# A nanobody against a GNAT family acetyltransferase

The target is a GNAT family acetyltransferase from the Terrabacteria group.

Target sequence: MKLEMREDRAVLIDDEKVVAYCSFVEEKDVWMIEHTVVDEAYQGQGLAKKVFLKVVQEARKQGKKIVPICSYAIHQFEKDESLKDVLKG

Starting nanobody, numbered sequentially along the chain: QVQLVESGGGLVQAGGSLRLSCAASGYTGLFAWSGWYRQAPGKERELVAGITIGGSLIYYADSVKGRFTISRDNAKNTVYLQMNSLKPEDTAVYYCAAHAGGSDNIFYWGQGTQVTVSS

Predicted structure:
């Protein structure tokens, strides 16, 4: 599987098919994570975390802050204190 | 089937207050996230405030911080936006939004309520 950043999302690709993504909307220096989606056939393999953490990594690199909106992103920010550096608060 | 209905908008003098309400119907659970967006004529929609189901994470846009307060009443499945110290720049259509969570990642949107702040 190949992990890529696109303009508005991180994607995981298997055989040219996007099987997971984490998408955001950008306003100024803020990324609003609106969707974290894994193809039903690929669930249970930790793919949501991979695409989510790719977005976090890129936000840190670009000096962006994150507003978690989707339930996956909310849960990650609630349980993992190491993410507080990028939380828009 | 799922409906979000905003209320509480209107015309108010600068420095005044309004309280917006967003009542949800046709949804059997609680939304993982609820928020208020606004859109002024000729401008892009912006997120004004957001709140998680348990209130653990709360967001305010910098332009409203200290003046606006988001809250939710889970028993009534209702989200509120208390808007104090209103400015003409707050004039916009205010939209309630809710994120259902789960595998569907579905957003629901209200039809909007007009807030007009006169100087």

All structures and binding effects described here are computed predictions, not experimental measurements.

## Step 1: Y59L, G102N and F107A

This combination is predicted to bind far more weakly than the starting design. Two aromatic rings disappear at once: Tyr59 in CDR2, which rests on target Val67 and Lys88, and Phe107 in CDR3, which covers target Glu34, His35 and Ile69. Gly102 only grazes target Ser71. The variant has no reliable docked position, so the loss cannot be assigned to one mutation. The starting design remains the template, the best design so far.

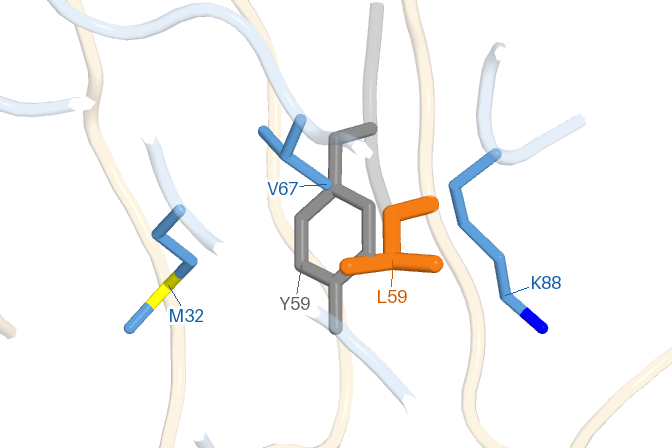
Y59L beside target Met32, Val67 and Lys88, with the old side chain in gray, the new one in orange and target residues in blue. Each close-up shows one of several predicted models, with close polar atoms joined by dashes; the description keeps to bonds found in a majority of the models.

## Step 2: S56Y and Y59L

The modelled interaction gets much weaker, and the pair is dropped. In CDR2, Ser56 hydrogen-bonds to target Glu78, and tyrosine would place its hydroxyl much farther out. Leu59 again replaces the flat ring lying against target Val67 and Lys88. Either change could be responsible, and no dependable complex emerges to separate them.

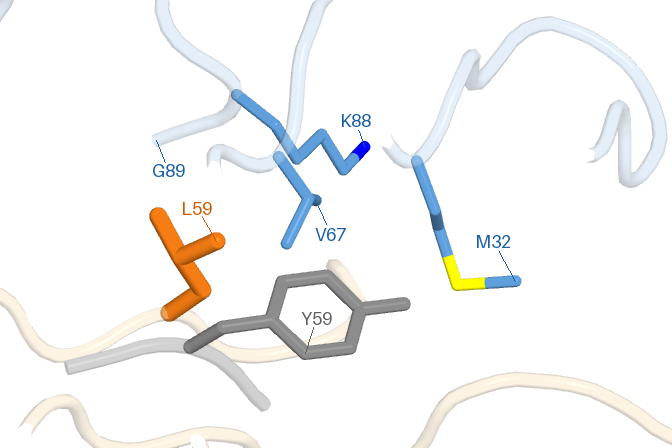
Y59L with target Met32, Val67, Lys88 and Gly89.

## Step 3: L57R

Alone, L57R is predicted to weaken binding sharply and is not kept. Leu57 in CDR2 lies against Ile74 and Glu78 on a target helix. Arginine might seem a natural partner for the glutamate, yet the variant finds no convincing binding position. The likely reading is that this site needs compact hydrophobic packing more than a complementary charge.

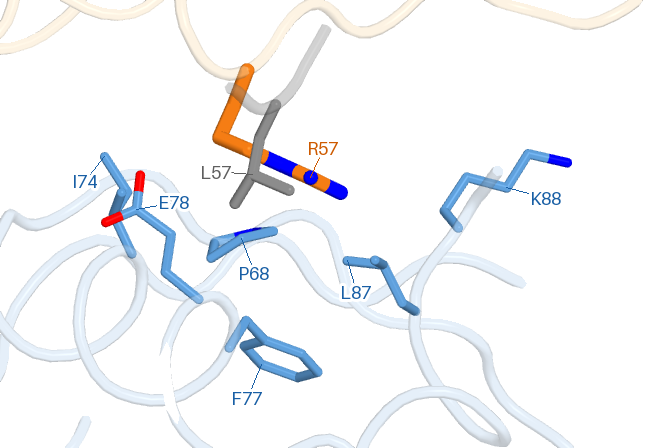
L57R among target Pro68, Ile74, Phe77, Glu78, Leu87 and Lys88.

## Step 4: H99F

The Phe99 variant is expected to be a far weaker binder. In the template, His99 of CDR3 hydrogen-bonds to the backbone of target Glu34 and sits against target Ile69 and Cys70. Phenylalanine is larger and cannot form that bond, so it may crowd the site, although the predicted complex is too uncertain to show this. His99 stays.

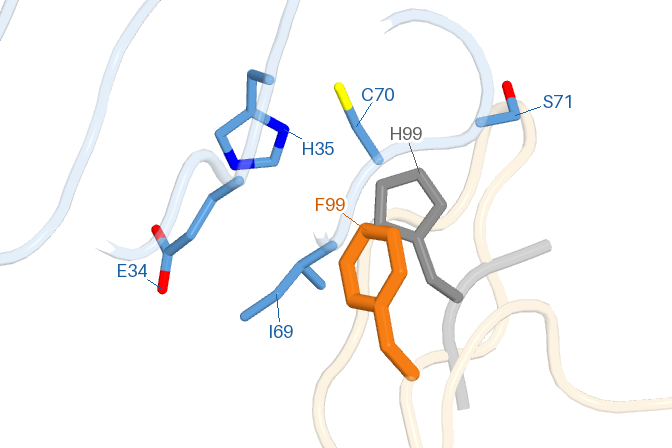
H99F near target Glu34, His35, Ile69, Cys70 and Ser71.

## Step 5: T52A and G102E

Predicted binding is essentially unchanged. Ala52 in CDR2 still meets target Ile74, as threonine does, and Glu102 in CDR3 hydrogen-bonds to target Ser71 through its backbone. Meanwhile, Ser56 loses its packing against target Glu78, and Phe107 its packing against target His35. Gains and losses may cancel, and neither mutation is carried forward.

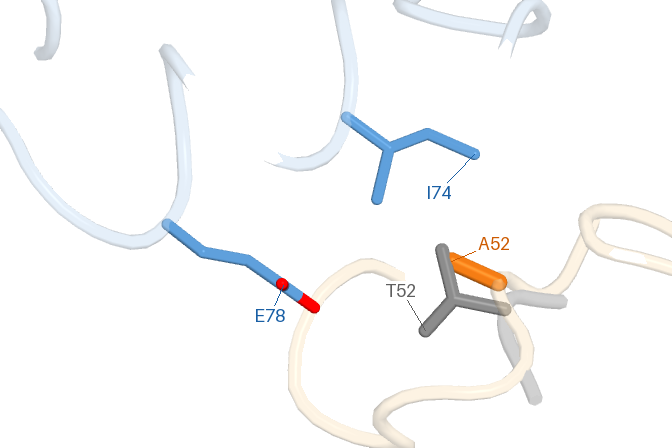
T52A with target Ile74 and Glu78.

## Step 6: H99V

H99V is predicted to strengthen binding. Valine gives up the histidine's hydrogen bond to the target Glu34 backbone and only brushes target Ile69, while Ser56 loses some packing against target Glu78. However, Asn105 in CDR3 gains hydrogen bonds to both the backbone and side chain of target Ser71. A smaller residue at 99 plausibly lets the loop settle better, which also fits the result with bulky phenylalanine. This variant becomes the template.

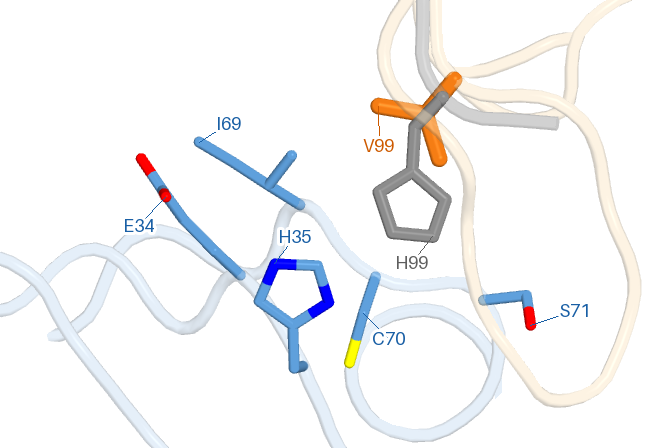
H99V near target Glu34, His35, Ile69, Cys70 and Ser71.

## Step 7: Y59D and S103N

Together these are predicted to diminish binding greatly, and both are discarded. Tyr59 now spans target Met32, Val67 and Lys88, whereas Ser103 in CDR3 has only a glancing contact with target Thr36. Aspartate could in principle pair with the lysine, but cannot cover the two hydrophobic residues. That makes Y59D the likelier cause, though no reliable complex is obtained.

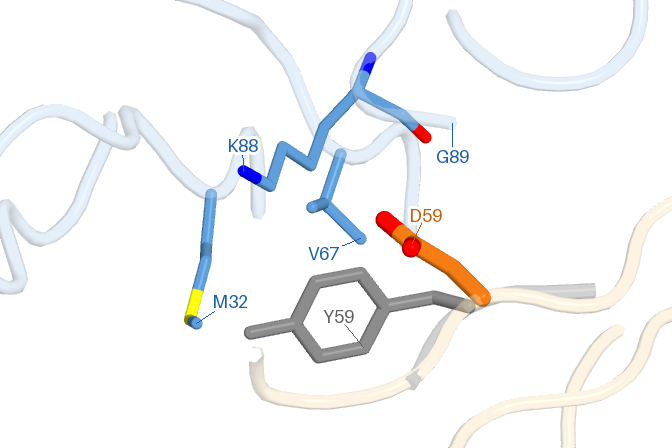
Y59D, with the variant laid onto the template's pose, beside target Met32, Val67, Lys88 and Gly89.

## Step 8: G54S

The modelled interaction stays about as strong as before. Gly54 in CDR2 has no steady contact with the target, and serine adds a hydrogen bond to target Glu78. An exposed carboxylate is already well served by water, which may explain why the extra bond brings no clear gain. The template keeps Gly54.

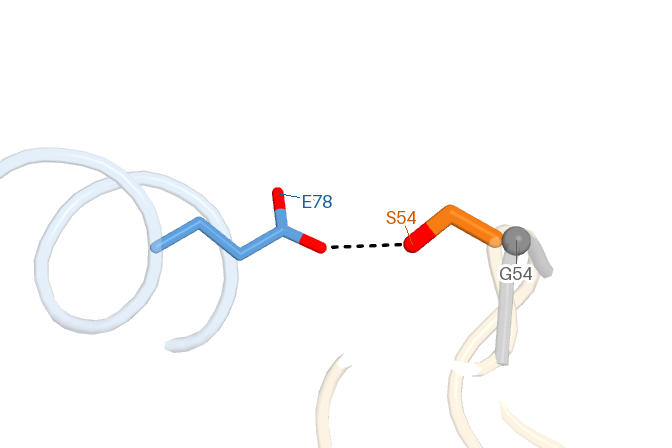
G54S and target Glu78.

## Step 9: T52M, N105T and F107K

This triple mutant is expected to be a much weaker binder and is set aside. Methionine puts a long side chain where Thr52 meets target Ile74. Threonine shortens the reach of Asn105, which touches target Cys70 and bonds to target Ser71. Lysine replaces the Phe107 ring over target Glu34, His35 and Ile69. With three contact sites altered and the docking uncertain, their separate effects are unknown.

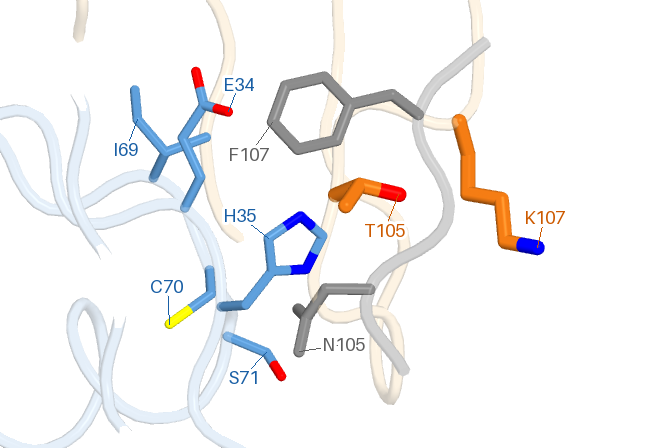
N105T and F107K with target Glu34, His35, Ile69, Cys70 and Ser71.

## Step 10: S56A and V99T

The pair is predicted to bind more weakly than the template. Without the serine hydroxyl, Ala56 loses the hydrogen bond to target Glu78 and hardly reaches it. Thr99 keeps the same marginal contact with target Ile69 as valine. The lost bond is the visible explanation, but added polarity at 99 may also contribute. Neither change is retained.

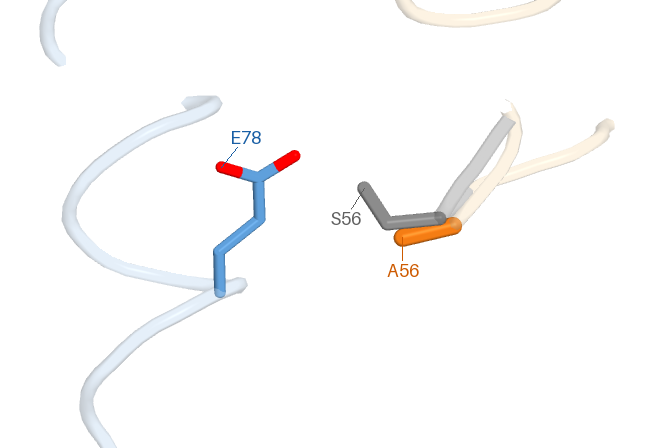
S56A and target Glu78.

## Step 11: Y59R, D104N and N105Y

The modelled interaction becomes far weaker, leaving the template as it is. Arginine removes the Tyr59 ring from target Met32 and Val67 and brings a positive charge near target Lys88. Tyrosine is much bulkier than Asn105, whose amide suits target Ser71. Asp104 in CDR3 has no steady contact to lose, so suspicion falls on the other two, without a trustworthy complex to confirm it.

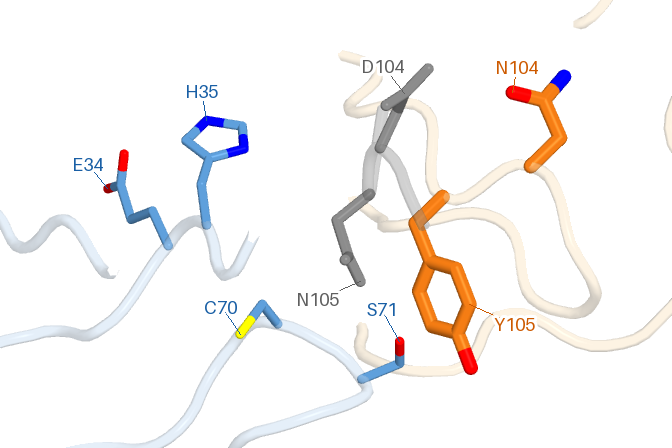
N105Y and D104N, with the variant laid onto the template's pose, near target Glu34, His35, Cys70 and Ser71.

## Step 12: L57P

Proline at 57 is predicted to diminish binding severely, and no credible docking remains. Leu57 lies against target Glu78 in this template. Proline has less reach, lacks a backbone NH and may distort CDR2. As with arginine, the result suggests that leucine's shape matters here, and Leu57 stays.

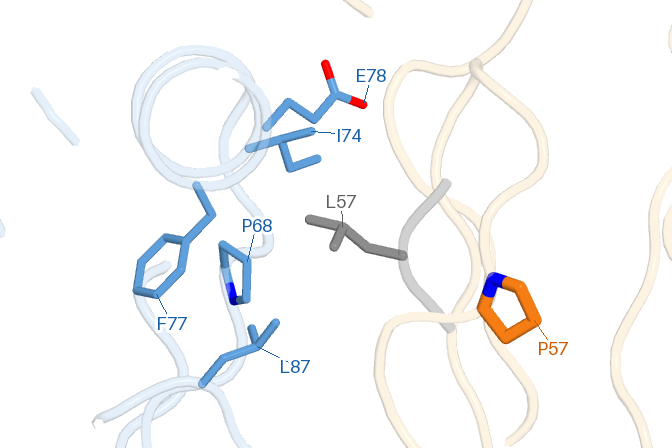
L57P among target Pro68, Ile74, Phe77, Glu78 and Leu87.

## Step 13: S103T and F107L

These mutations are predicted to weaken binding greatly and are dropped. Leu107 holds none of the ring's contacts with target Glu34, His35 and Ile69, and Thr103 loses serine's faint contact with target Thr36. Framework Leu47 also loses a backbone hydrogen bond to target Glu27, although Leu57 gains contact with target Leu87. Hydrophobicity alone seems insufficient at 107, where a flat ring probably fits better.

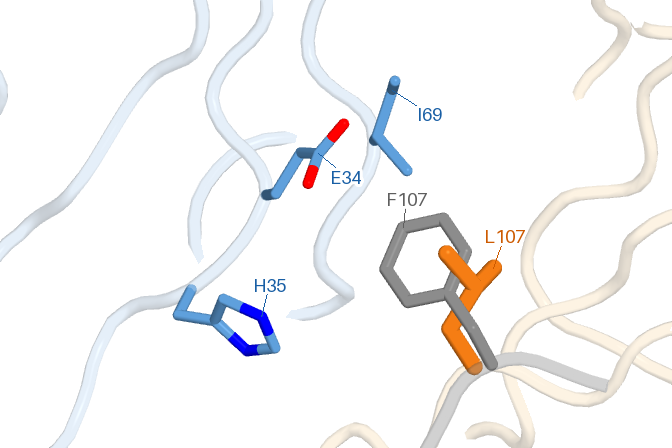
F107L with target Glu34, His35 and Ile69.

## Step 14: D104H

D104H leaves predicted binding about level with the template. Asp104 makes no lasting contact, and histidine just skims target His35. The position appears peripheral to the interface, and the mutation is not adopted.

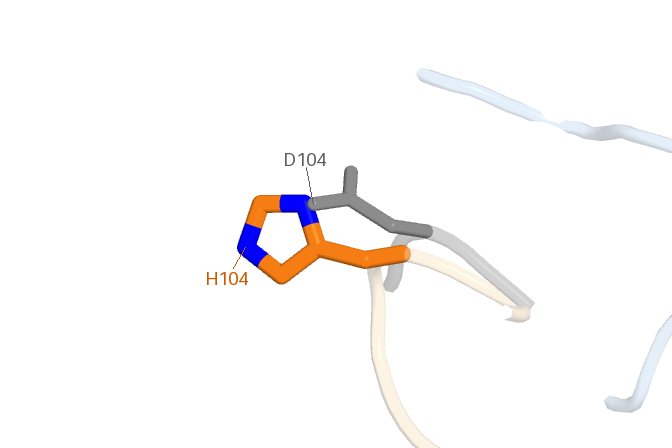
D104H, with no target residue close enough to be drawn.

## Step 15: T52S, G54S and F107H

This variant is predicted to bind more tightly and becomes the template. His107 keeps a ring against target Glu34 and His35, losing the Ile69 contact but adding a hydrogen bond to the Glu34 backbone. Ser52 still meets target Ile74, and Ser54 bonds to target Glu78.

Elsewhere, Ala32 in CDR1 gains packing against target Ser71, and Leu57 against target Ile74 and Leu87, while Asn105 loses its bond to the Ser71 backbone. G54S alone makes no clear difference, so the gain probably involves one or both of the other mutations, or all three together.

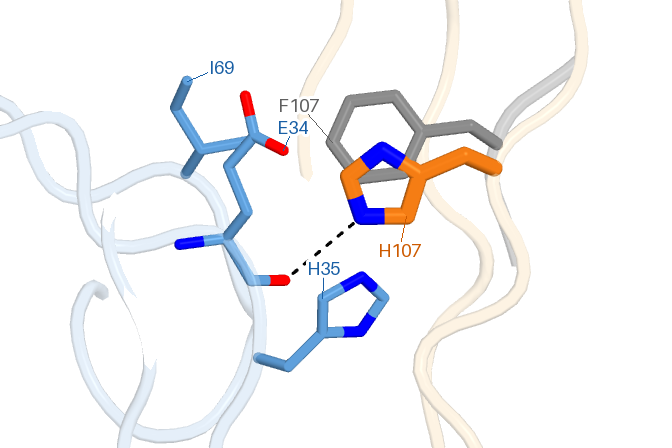
F107H with target Glu34, His35 and Ile69.

## Step 16: A32H, L57T and V99P

A far weaker binder is expected from this set, which is not carried forward. Histidine adds bulk where Ala32 meets target Ser71. Threonine is shorter and more polar than Leu57, now touching target Ile74, Glu78 and Leu87. Proline constrains CDR3 where Val99 lightly touches target Ile69 and Cys70. Any of these could explain why the variant has no well-defined place on the target.

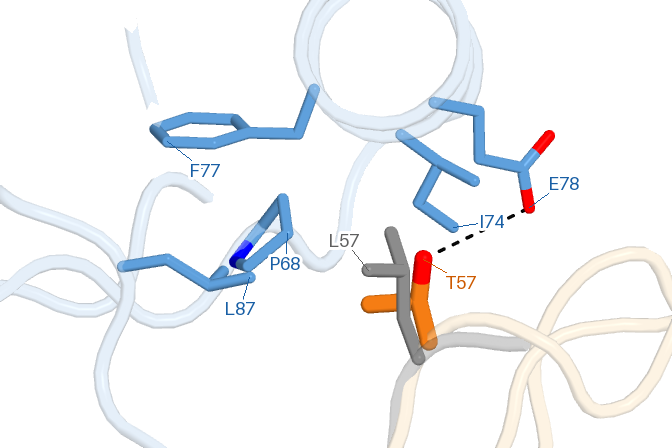
L57T among target Pro68, Ile74, Phe77, Glu78 and Leu87.

## Step 17: W33Y, I58N and N105L

Modelled binding weakens sharply, and the template stands. Trp33 in CDR1 covers target Ile69 and Ile74, and tyrosine offers a smaller surface. Asn105 here rests on target His35 and bonds to the backbone of target Thr36, which a leucine side chain cannot do. Ile58 in CDR2 only grazes target Lys88. The variant's docking is too uncertain to apportion the effect.

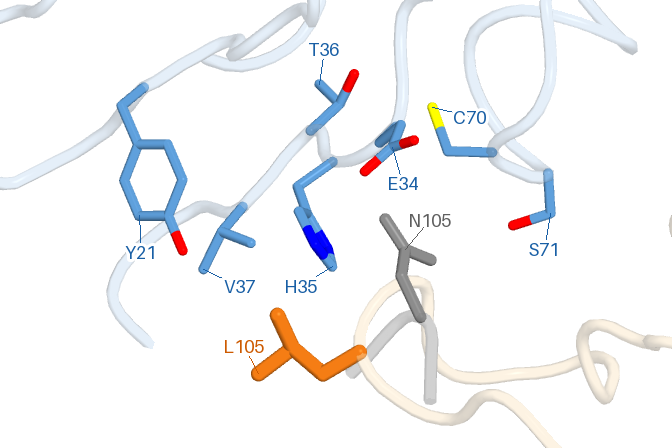
N105L among target Tyr21, Glu34, His35, Thr36, Val37, Cys70 and Ser71.

## Step 18: W33Y and N105Q

Both substitutions are conservative, yet the pair is predicted to bind far more weakly. Tyr33 still contacts target Ile69 and Ile74. Gln105 keeps the bond to the target Thr36 backbone and packs against target Cys70 instead of His35. Tyr59 loses contact with target Met32. These modest shifts do not account for so large a drop, and the template keeps Trp33 and Asn105.

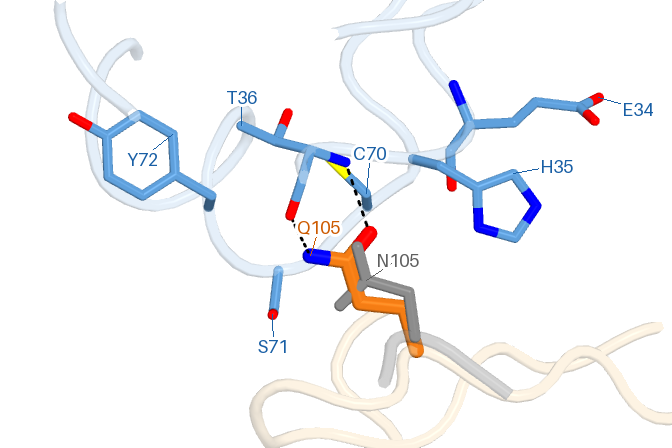
N105Q among target Glu34, His35, Thr36, Cys70, Ser71 and Tyr72.

## Step 19: I53R and D104V

The pair is predicted to boost binding and is kept. Neither position, 53 in CDR2 or 104 in CDR3, contacts the target steadily before or after. Asn105 trades its bond to the target Thr36 backbone for one to the Ser71 backbone, and Gly102 loses a backbone bond to target Ser71. Both mutations make the binder more positive, which could suit an acidic target, or the loops may simply shift. The contacts do not settle the cause.

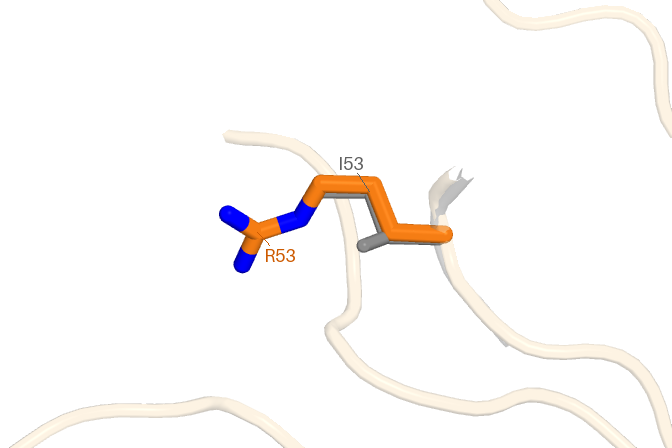
I53R, with no target residue close enough to be drawn.

## The final design

The best design overall comes from step 19 and carries T52S, I53R, G54S, H99V, D104V and F107H. It has a confidently modelled interface and is expected to be a far stronger binder than the starting nanobody.

Final sequence: QVQLVESGGGLVQAGGSLRLSCAASGYTGLFAWSGWYRQAPGKERELVAGISRSGSLIYYADSVKGRFTISRDNAKNTVYLQMNSLKPEDTAVYYCAAVAGGSVNIHYWGQGTQVTVSS

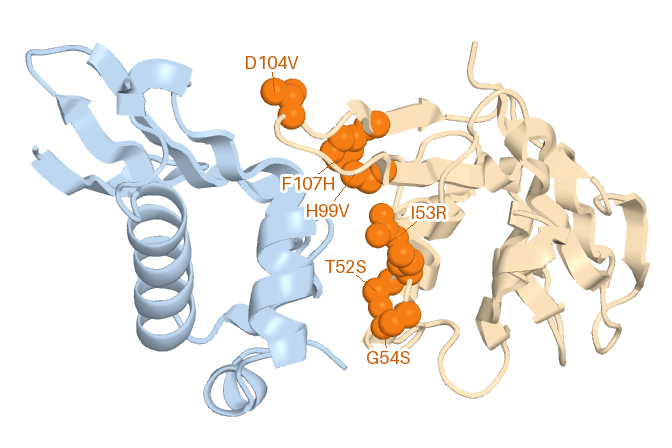
The whole final complex, with the target in pale blue, the binder in pale orange and side chains that differ from the start as orange spheres.

## What this target wants from a binder

The predictions favor hydrophobic cover for the target's helix and the surface beside it. Binder Trp33 lies over target Ile69 and Ile74, Leu57 over target Ile74, Glu78 and Leu87, and Tyr59 against target Val67 and Lys88. In the framework, Leu47 meets target Met32 and Asp62 forms a salt bridge with target Lys88, though neither was varied.

Small polar side chains suit the target's polar groups. Binder serines 52, 54 and 56 all hydrogen-bond to target Glu78, while Asn105 bonds to target Ser71 and Ala32 packs against it. The models prefer a ring at binder position 107, where histidine both packs and bonds to the target Glu34 backbone, and a compact valine at 99. Binder positions 53 and 104 leave room for changes away from direct contact.

The clearest things to avoid are arginine or proline at binder position 57 and phenylalanine at 99, each predicted to weaken binding greatly by itself. Replacing Trp33, Tyr59 or Asn105, or removing the ring at 107, is also disfavored, although that evidence comes only from combined mutations. A charge placed near its opposite on the target appears to be a poor substitute for well-fitted packing.